# Side-chain requirements of a minibinder against ribosomal protein bL21

A binder to the strands and adjoining loops of large ribosomal subunit protein bL21 faced a mixed chemical problem. Valine and leucine side chains lay among glutamates and arginines at this site, so nonpolar surface had to be covered without depriving nearby charges of water or a partner. All structures and effects on binding described here came from a prediction model, not from laboratory measurement.

Target sequence: MMEYAVIEFKGCEYRVKENDVITVQKVDKKEGENVEIDTVLLVRKGDKTLVGTPYVEGARVIARVLGDRKTPKIIAFKFKRRKNYKRKKGHRQILTELKIEKIIS

Starting binder sequence: GPAAARRRAAERLVRITGAEFPKHRLFFRELAEILFERRGGDAAAALRELRRIFAGVPEYVRKLDEVDRAAQ

Predicted structure:
């Protein structure tokens, strides 16, 4: 059975396995740097299941920063009298792609 | 048939469990599915095991009471 984990990172949950790429809220780290995530809720390894209450003690996920990207611009306004309002320039978020390198349990 | 009934029971348990635990929804849905499968499609047995696992967390036990009621 393939090993995987459920982790919590910046308020979101992800089901991850080794070599997955996940997209998360921006991390203040450079490409190539590692992120260690110790908020691991569940680990499945072979026929063993480690269950957190809420976190599995000693479990960690090592991820590597691949880079940042912007979300697509959100164009939600159908008709507005304030179409020239510059508020729409702030609708993009910066996200970070992480490659899952290793699940430690 | 029996297999279809088990699948529907599993889907219902997973959905209800996720609804009662919105903060860690994926975790609880995943765990509920694992335990349901381990118990051969016996939702009551899966819920009993969830209660055992979280016996030291009264908040979670209380929410599992809500899952149990919603699953009936």
């Amino acid at each position: 059975m393939m090993e995987y984990a459920v982790i919590e990172f910046k308020g979101c949950e992800y089901r991850v396995k080794e070599n997955d790429v996940i997209t998360v809220q921006k991390v203040d780290k450079k490409e190539g740097e590692n992120v260690e995530i110790d908020t691991v809720l569940l680990v499945r390894k072979g026929d063993k299941t480690l269950v957190g209450t809420p976190y599995v003690e000693g479990a960690r996920v090592i991820a590597r920063v691949l880079g940042d990207r912007k979300t697509p611009k959100i164009i939600a306004f159908k008709f507005k009298r304030r179409k020239n309002y510059k508020r729409k320039k702030g609708h993009r978020q910066i996200l970070t792609e992480l490659k899952i390198e290793k699940i430690i349990s | 048939g029996p297999a279809a009934a088990r699948r529907r029971a599993a889907e219902r348990l997973v959905r209800i469990t996720g609804a009662e635990f919105p903060k860690h929804r994926l975790f609880f849905r995943e765990l509920a599915e694992i335990l349901f499968e381990r118990r051969g499609g016996d939702a009551a047995a899966a819920l009993r095991e969830l209660r055992r696992i979280f016996a030291g967390v009264p908040e979670y036990v209380r929410k599992l009471d809500e899952v149990d009621r919603a699953a009936q």

The binder was a helical protein of 72 residues. Its loop residue His24 hydrogen-bonded to target Glu8, and binder Arg25, Leu26 and Phe27, at the start of helix 2, made backbone hydrogen bonds with target Glu13. Further along that helix, binder Glu30 hydrogen-bonded to target Tyr4 and formed a salt bridge with target Arg15, while binder Leu31 and Ile34 rested on target Val51 and Arg44, respectively. From helix 3, binder Phe54 reached target Thr53. Each candidate was made from the best design so far, termed the template.

## The start of helix 2 and the preceding loop

Our model estimated that mutating binder Leu26 and Phe27 both to Tyr greatly diminished binding. In the template, Leu26 lay against target Val6, Glu13, Tyr14 and Arg15, and Phe27 covered target Leu41, Leu42 and Val51. The candidate could not be placed reliably. Added bulk or poorly accommodated hydroxyls may have been responsible, but the two mutations could not be separated.

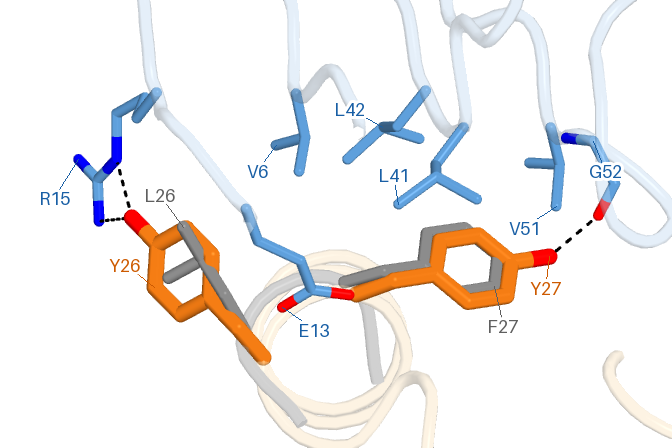
Binder Leu26 to Tyr and Phe27 to Tyr, with old side chains in gray, new ones in orange, and target Val6, Glu13, Arg15, Leu41, Leu42 and Val51 in blue. Throughout, dashed lines are the polar contacts of just the one model drawn; the text follows the consensus of the predictions, so the two can differ.

Engineered into the template, the Phe27 to Asn mutation sharply loosened predicted binding. No dependable bound arrangement emerged. A small, polar amide was presumably a poor substitute for a phenyl ring on the hydrophobic patch formed by target Leu41, Leu42 and Val51.

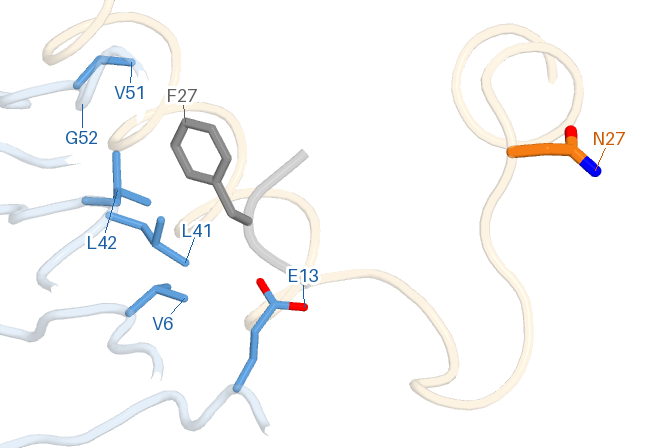
Binder Phe27 to Asn, overlaid on the template's pose, with target Leu41, Leu42 and Val51.

Computed engagement of the target by the variant carrying Lys23 to Arg and Phe27 to His waned severely. Binder Lys23, in the loop, had only grazed target Glu8, and the new complex was too uncertain to assign contacts. Histidine kept a ring at position 27, but a smaller and more polar one, which plausibly suited the patch less well. A contribution from Arg23 could not be excluded.

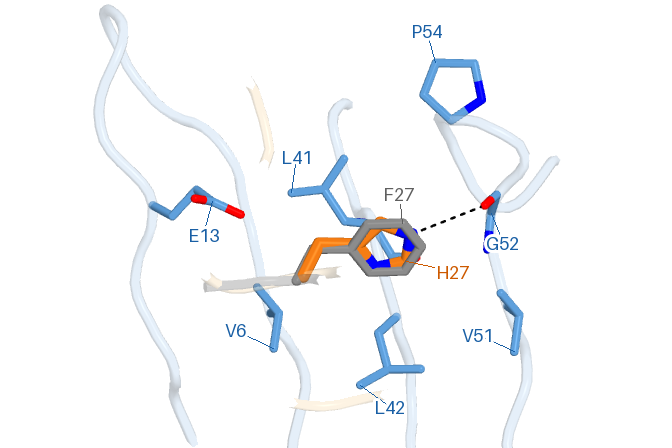
Binder Phe27 to His, with target Leu41, Leu42, Val51 and Pro54.

The model estimated that His24 to Trp, together with Leu26 to Tyr, greatly reduced binding. Binder His24 had rested on target Leu41 while bonding to Glu8. Both replacements were larger and might have crowded the site, although the lack of a credible pose left this unresolved.

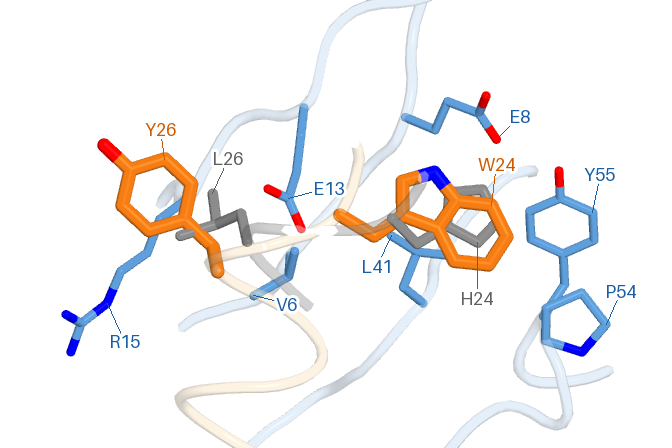
Binder His24 to Trp and Leu26 to Tyr, with target Val6, Glu8, Glu13, Arg15 and Leu41.

Introduced into the template, His24 to Lys and Leu26 to Tyr loosened modelled binding by a wide margin. Binder Lys24 still touched target Leu41 but, despite its positive charge, did not reproduce the bond to Glu8. Binder Tyr26 kept the backbone bond and packing with target Glu13 but lost Val6, Tyr14 and Arg15. Either loss could have accounted for the result.

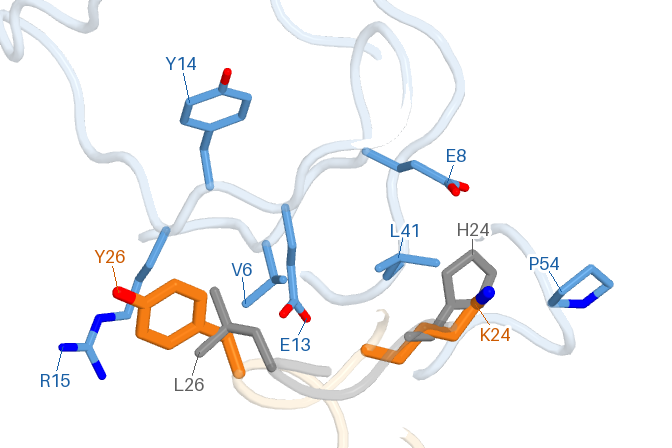
Binder His24 to Lys and Leu26 to Tyr, with target Val6, Glu8, Glu13, Tyr14, Arg15 and Leu41.

Predicted engagement by the Phe27 to Leu variant fell steeply, and the model found no trustworthy placement for it. Because leucine is also nonpolar, hydrophobicity alone appeared insufficient. The patch around target Leu41, Leu42 and Val51 probably favored the reach and flat face of phenylalanine.

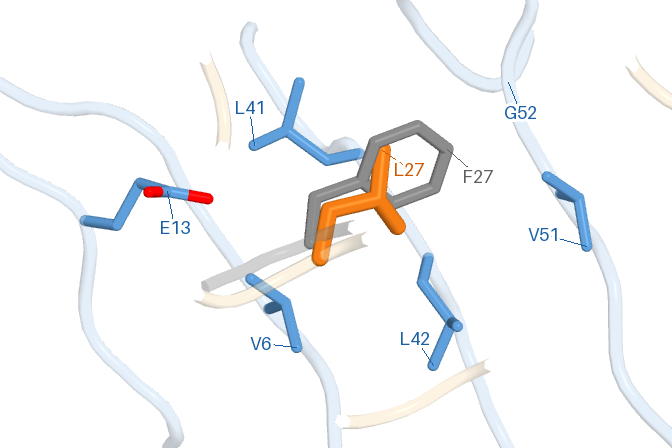
Binder Phe27 to Leu, with target Leu41, Leu42 and Val51.

## The helix 3 flank and the supporting helices

Our model estimated that Thr17 to Ile boosted binding. Neither residue, in binder helix 1, made lasting contact with the target. Elsewhere, binder Glu37 gained a salt bridge with target Arg44, and binder Phe54 added packing against target Val51. The more hydrophobic isoleucine may have adjusted how the helices sat together. This candidate became the template.

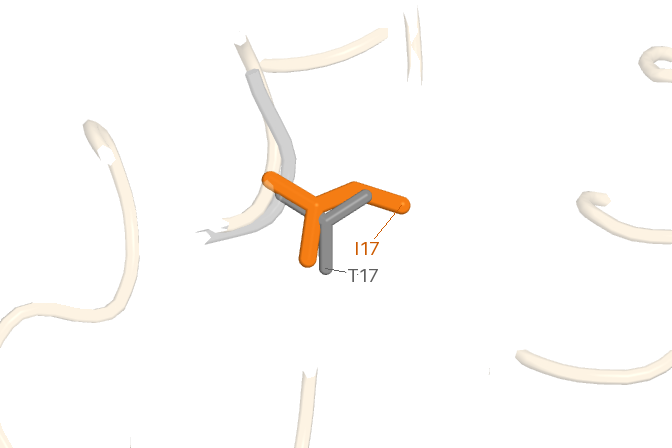
Binder Thr17 to Ile, with no target residue near enough to be drawn.

Engineered into this template, Ile53 to Glu greatly weakened predicted binding. Binder Ile53, in helix 3, had leaned on target Val51, whereas the glutamate only brushed Val51 and Thr53. Placing a carboxylate beside this nonpolar surface was probably unfavorable.

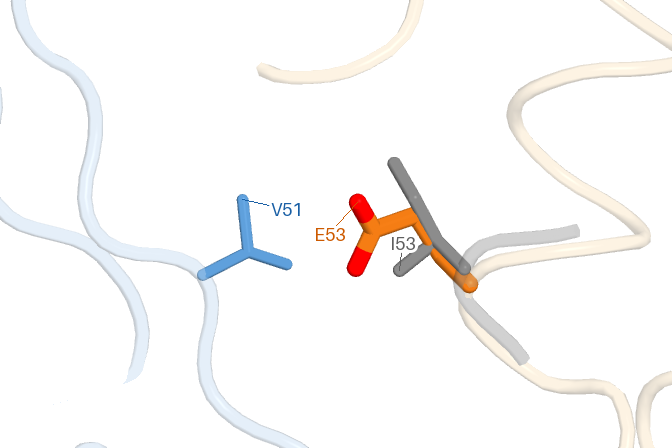
Binder Ile53 to Glu, with target Val51.

Modelled engagement by the variant combining Arg38 to Glu and Phe54 to Leu waned. Binder position 38, in helix 2, exchanged a hydrogen bond to target Thr49 for a salt bridge with target Arg44, while binder Glu37 lost its own bridge to that arginine. Binder Leu54 did not maintain the ring's contacts with target Val51 and Thr53, and binder Glu30 traded packing on target Leu42 for Arg15. The new ion pair thus seemed only to replace an existing one, though neither mutation could be blamed individually.

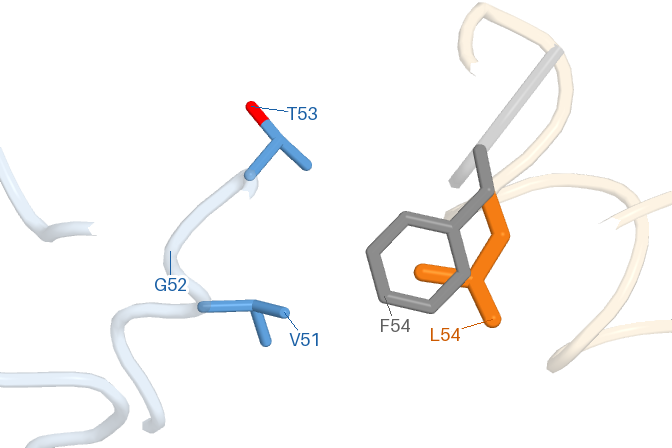
Binder Phe54 to Leu, with target Val51, Gly52 and Thr53.

By the model's estimate, Leu26 to Val with Phe54 to Leu greatly diminished binding. Binder Val26 retained target Val6 and Glu13 but no longer reached Tyr14 or Arg15. Binder Leu54 merely skimmed target Gly52 and Thr53, and new packing of binder Val57 against Thr53 apparently did not compensate. This candidate alone could not show which smaller side chain mattered.

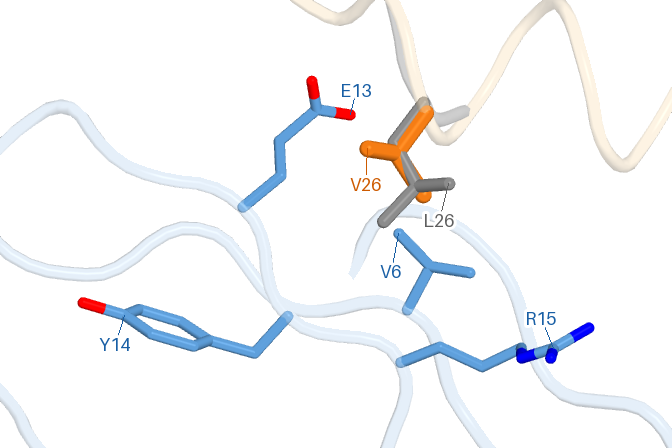
Binder Leu26 to Val, with target Val6, Glu13, Tyr14 and Arg15.

Placed in the template, Lys63 to Pro severely loosened computed binding. This position in binder helix 4 had no persistent target contact before or after. Nevertheless, binder Glu30 lost its packing against target Tyr4 and Leu42, and binder Phe54 lost target Val51. Proline lacks the amide hydrogen needed for helical bonding, so a distortion may have spread to the interface.

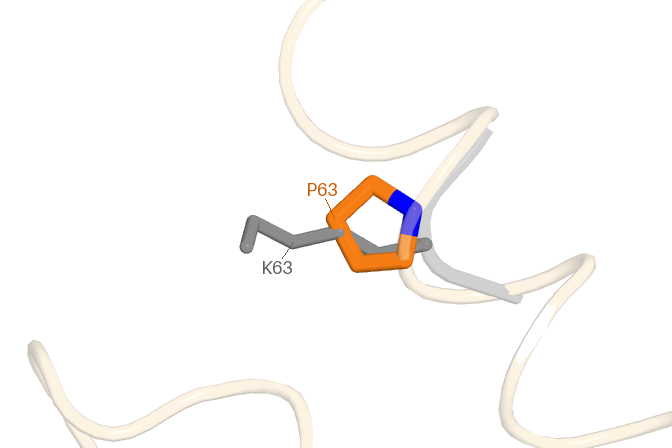
Binder Lys63 to Pro, with no target residue close enough to show.

Predicted engagement by the variant carrying Ala10 to Gln and Ala70 to Leu intensified. These positions, in binder helices 1 and 4, made no stable contact with the target in either design, and the salt bridge from binder Glu37 to target Arg44 disappeared. The contacts therefore did not explain the gain, and neither mutation was tested alone. Both were carried forward in the new template, alongside Ile17.

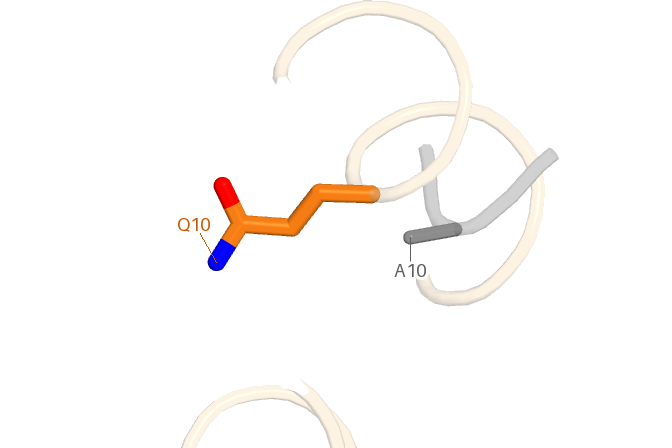
Binder Ala10 to Gln, with no target residue within drawing range.

## The central contacts and their surroundings

Our model estimated that Leu26 to Val alone left binding about the same. Binder Val26 again gave up target Tyr14 and Arg15 while keeping Val6, Glu13 and the backbone bond, so the lost contacts appeared dispensable. This cast suspicion on Leu54 in the earlier pairing, although the template had since changed. Leu26 was retained.

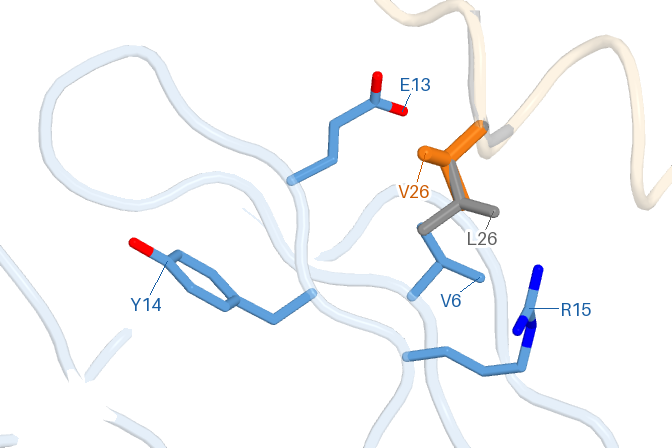
Binder Leu26 to Val, with target Val6, Glu13, Tyr14 and Arg15.

Engineered into the template, Glu11 to Asp essentially preserved predicted binding. The mutation shortened a side chain in binder helix 1 without altering its charge, and neither form held a contact with the target. It was not adopted.

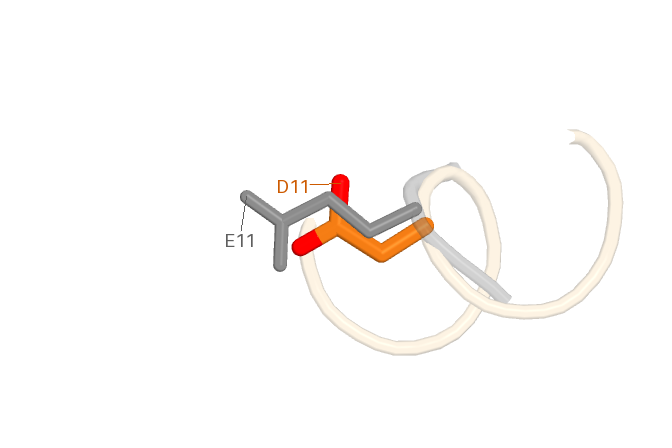
Binder Glu11 to Asp, with no target residue near enough to appear.

Computed engagement by the Glu20 to His variant persisted nearly unchanged. This helix 1 position formed no lasting target contact with either side chain. Binder Ile34 gained packing against target Leu42 without evident benefit, and the template was kept.

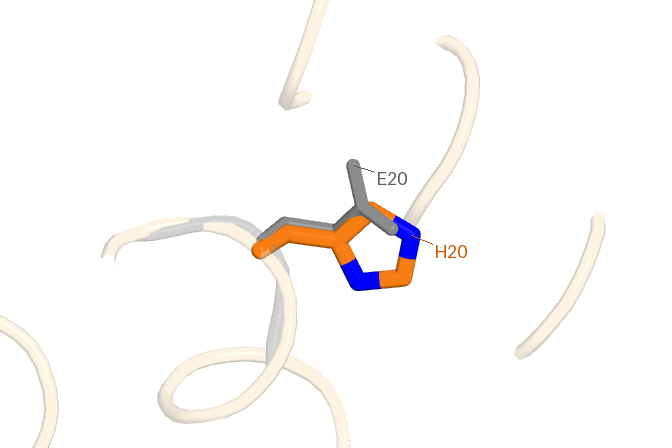
Binder Glu20 to His, with no target residue close enough to be drawn.

The model estimated that Leu26 to Val combined with Ile53 to Glu diminished binding. Binder Val26 made the same contacts as when it was tolerated alone, which implicated Glu53. Here the glutamate actually lay against target Val51, whereas Ile53 in this template only grazed Val51 and Thr53. Lost contact therefore could not explain both Glu53 candidates. A cost of partly burying the charge, or poorer packing within the binder, was more consistent with the pair.

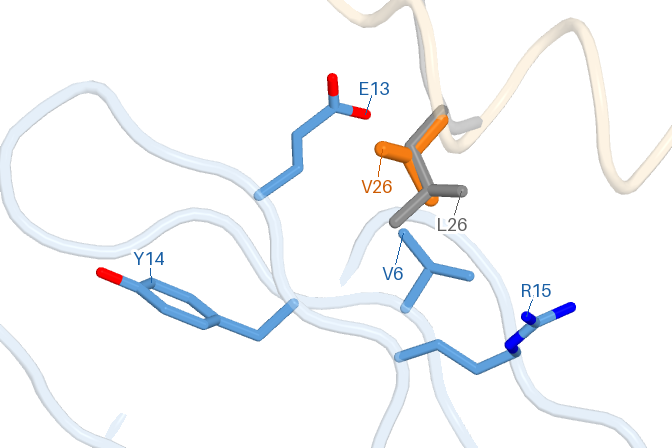
Binder Leu26 to Val, with target Val6, Glu13, Tyr14 and Arg15.

Introduced into the current template, Phe27 to Leu again greatly loosened predicted binding, this time with an interpretable pose. Binder Leu27 kept the backbone bond to target Glu13 and contact with Leu41 and Leu42, but missed Val51. Binder His24 also lost its bond to target Glu8, binder Glu30 shifted its packing from target Leu42 to Arg15, and binder Leu31 picked up Leu42. The phenyl ring thus seemed both to span the patch and to keep its neighbors in position.

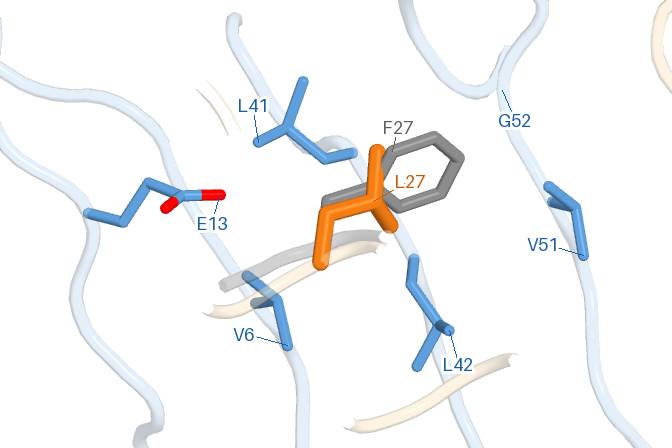
Binder Phe27 to Leu, with target Glu13, Leu41, Leu42 and Val51.

Modelled engagement by the His24 to Asn variant waned. Binder Asn24 hydrogen-bonded to target Glu13 instead of Glu8 and no longer rested on Leu41. Histidine probably suited this spot because its ring offered polar bonding and a packing surface at once.

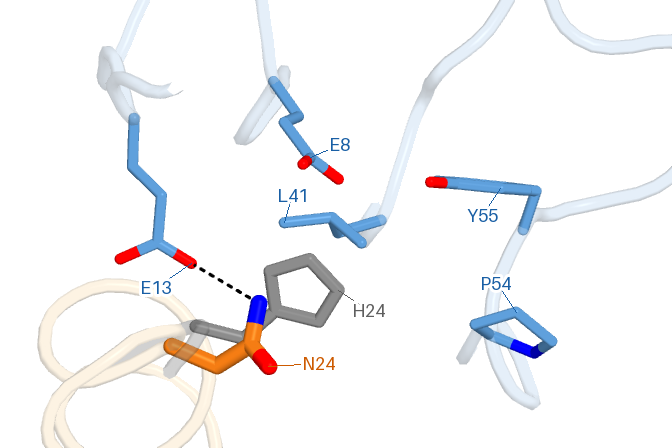
Binder His24 to Asn, with target Glu8, Glu13 and Leu41.

## The interface as a whole

The best design carried Ala10 to Gln, Thr17 to Ile and Ala70 to Leu. It was predicted to bind far better than the starting design, and its interface was modelled with confidence.

Final binder sequence: GPAAARRRAQERLVRIIGAEFPKHRLFFRELAEILFERRGGDAAAALRELRRIFAGVPEYVRKLDEVDRLAQ

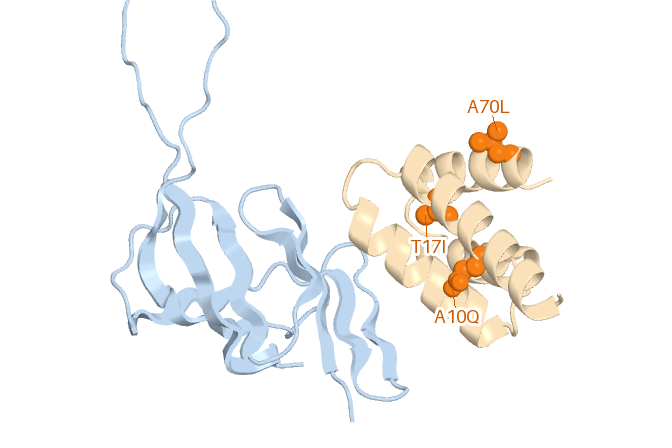
The final complex, with the target in pale blue, the binder in pale orange and side chains that differ from the start as orange spheres.

The predictions favored a binder with phenylalanine at position 27, spanning target Leu41, Leu42 and Val51, and histidine at position 24, linking target Glu8 and Leu41. Binder position 26 suited an aliphatic residue, leucine or valine, against target Val6, within the stretch that made backbone bonds with Glu13. On the flank, the preferred designs kept hydrophobic Ile53 and aromatic Phe54 near target Val51 and Thr53, although Phe54 was never mutated alone. Binder Glu30, Leu31 and Ile34 completed the interface but were not varied.

The predictions disfavored smaller or more polar residues at binder position 27, asparagine at 24, glutamate at 53 and proline at 63 in helix 4. Every candidate with Tyr26 also fared poorly, always alongside another mutation. The computed gains came from keeping the contact residues and changing the supporting helices, with isoleucine at position 17 and the pairing of glutamine at 10 with leucine at 70.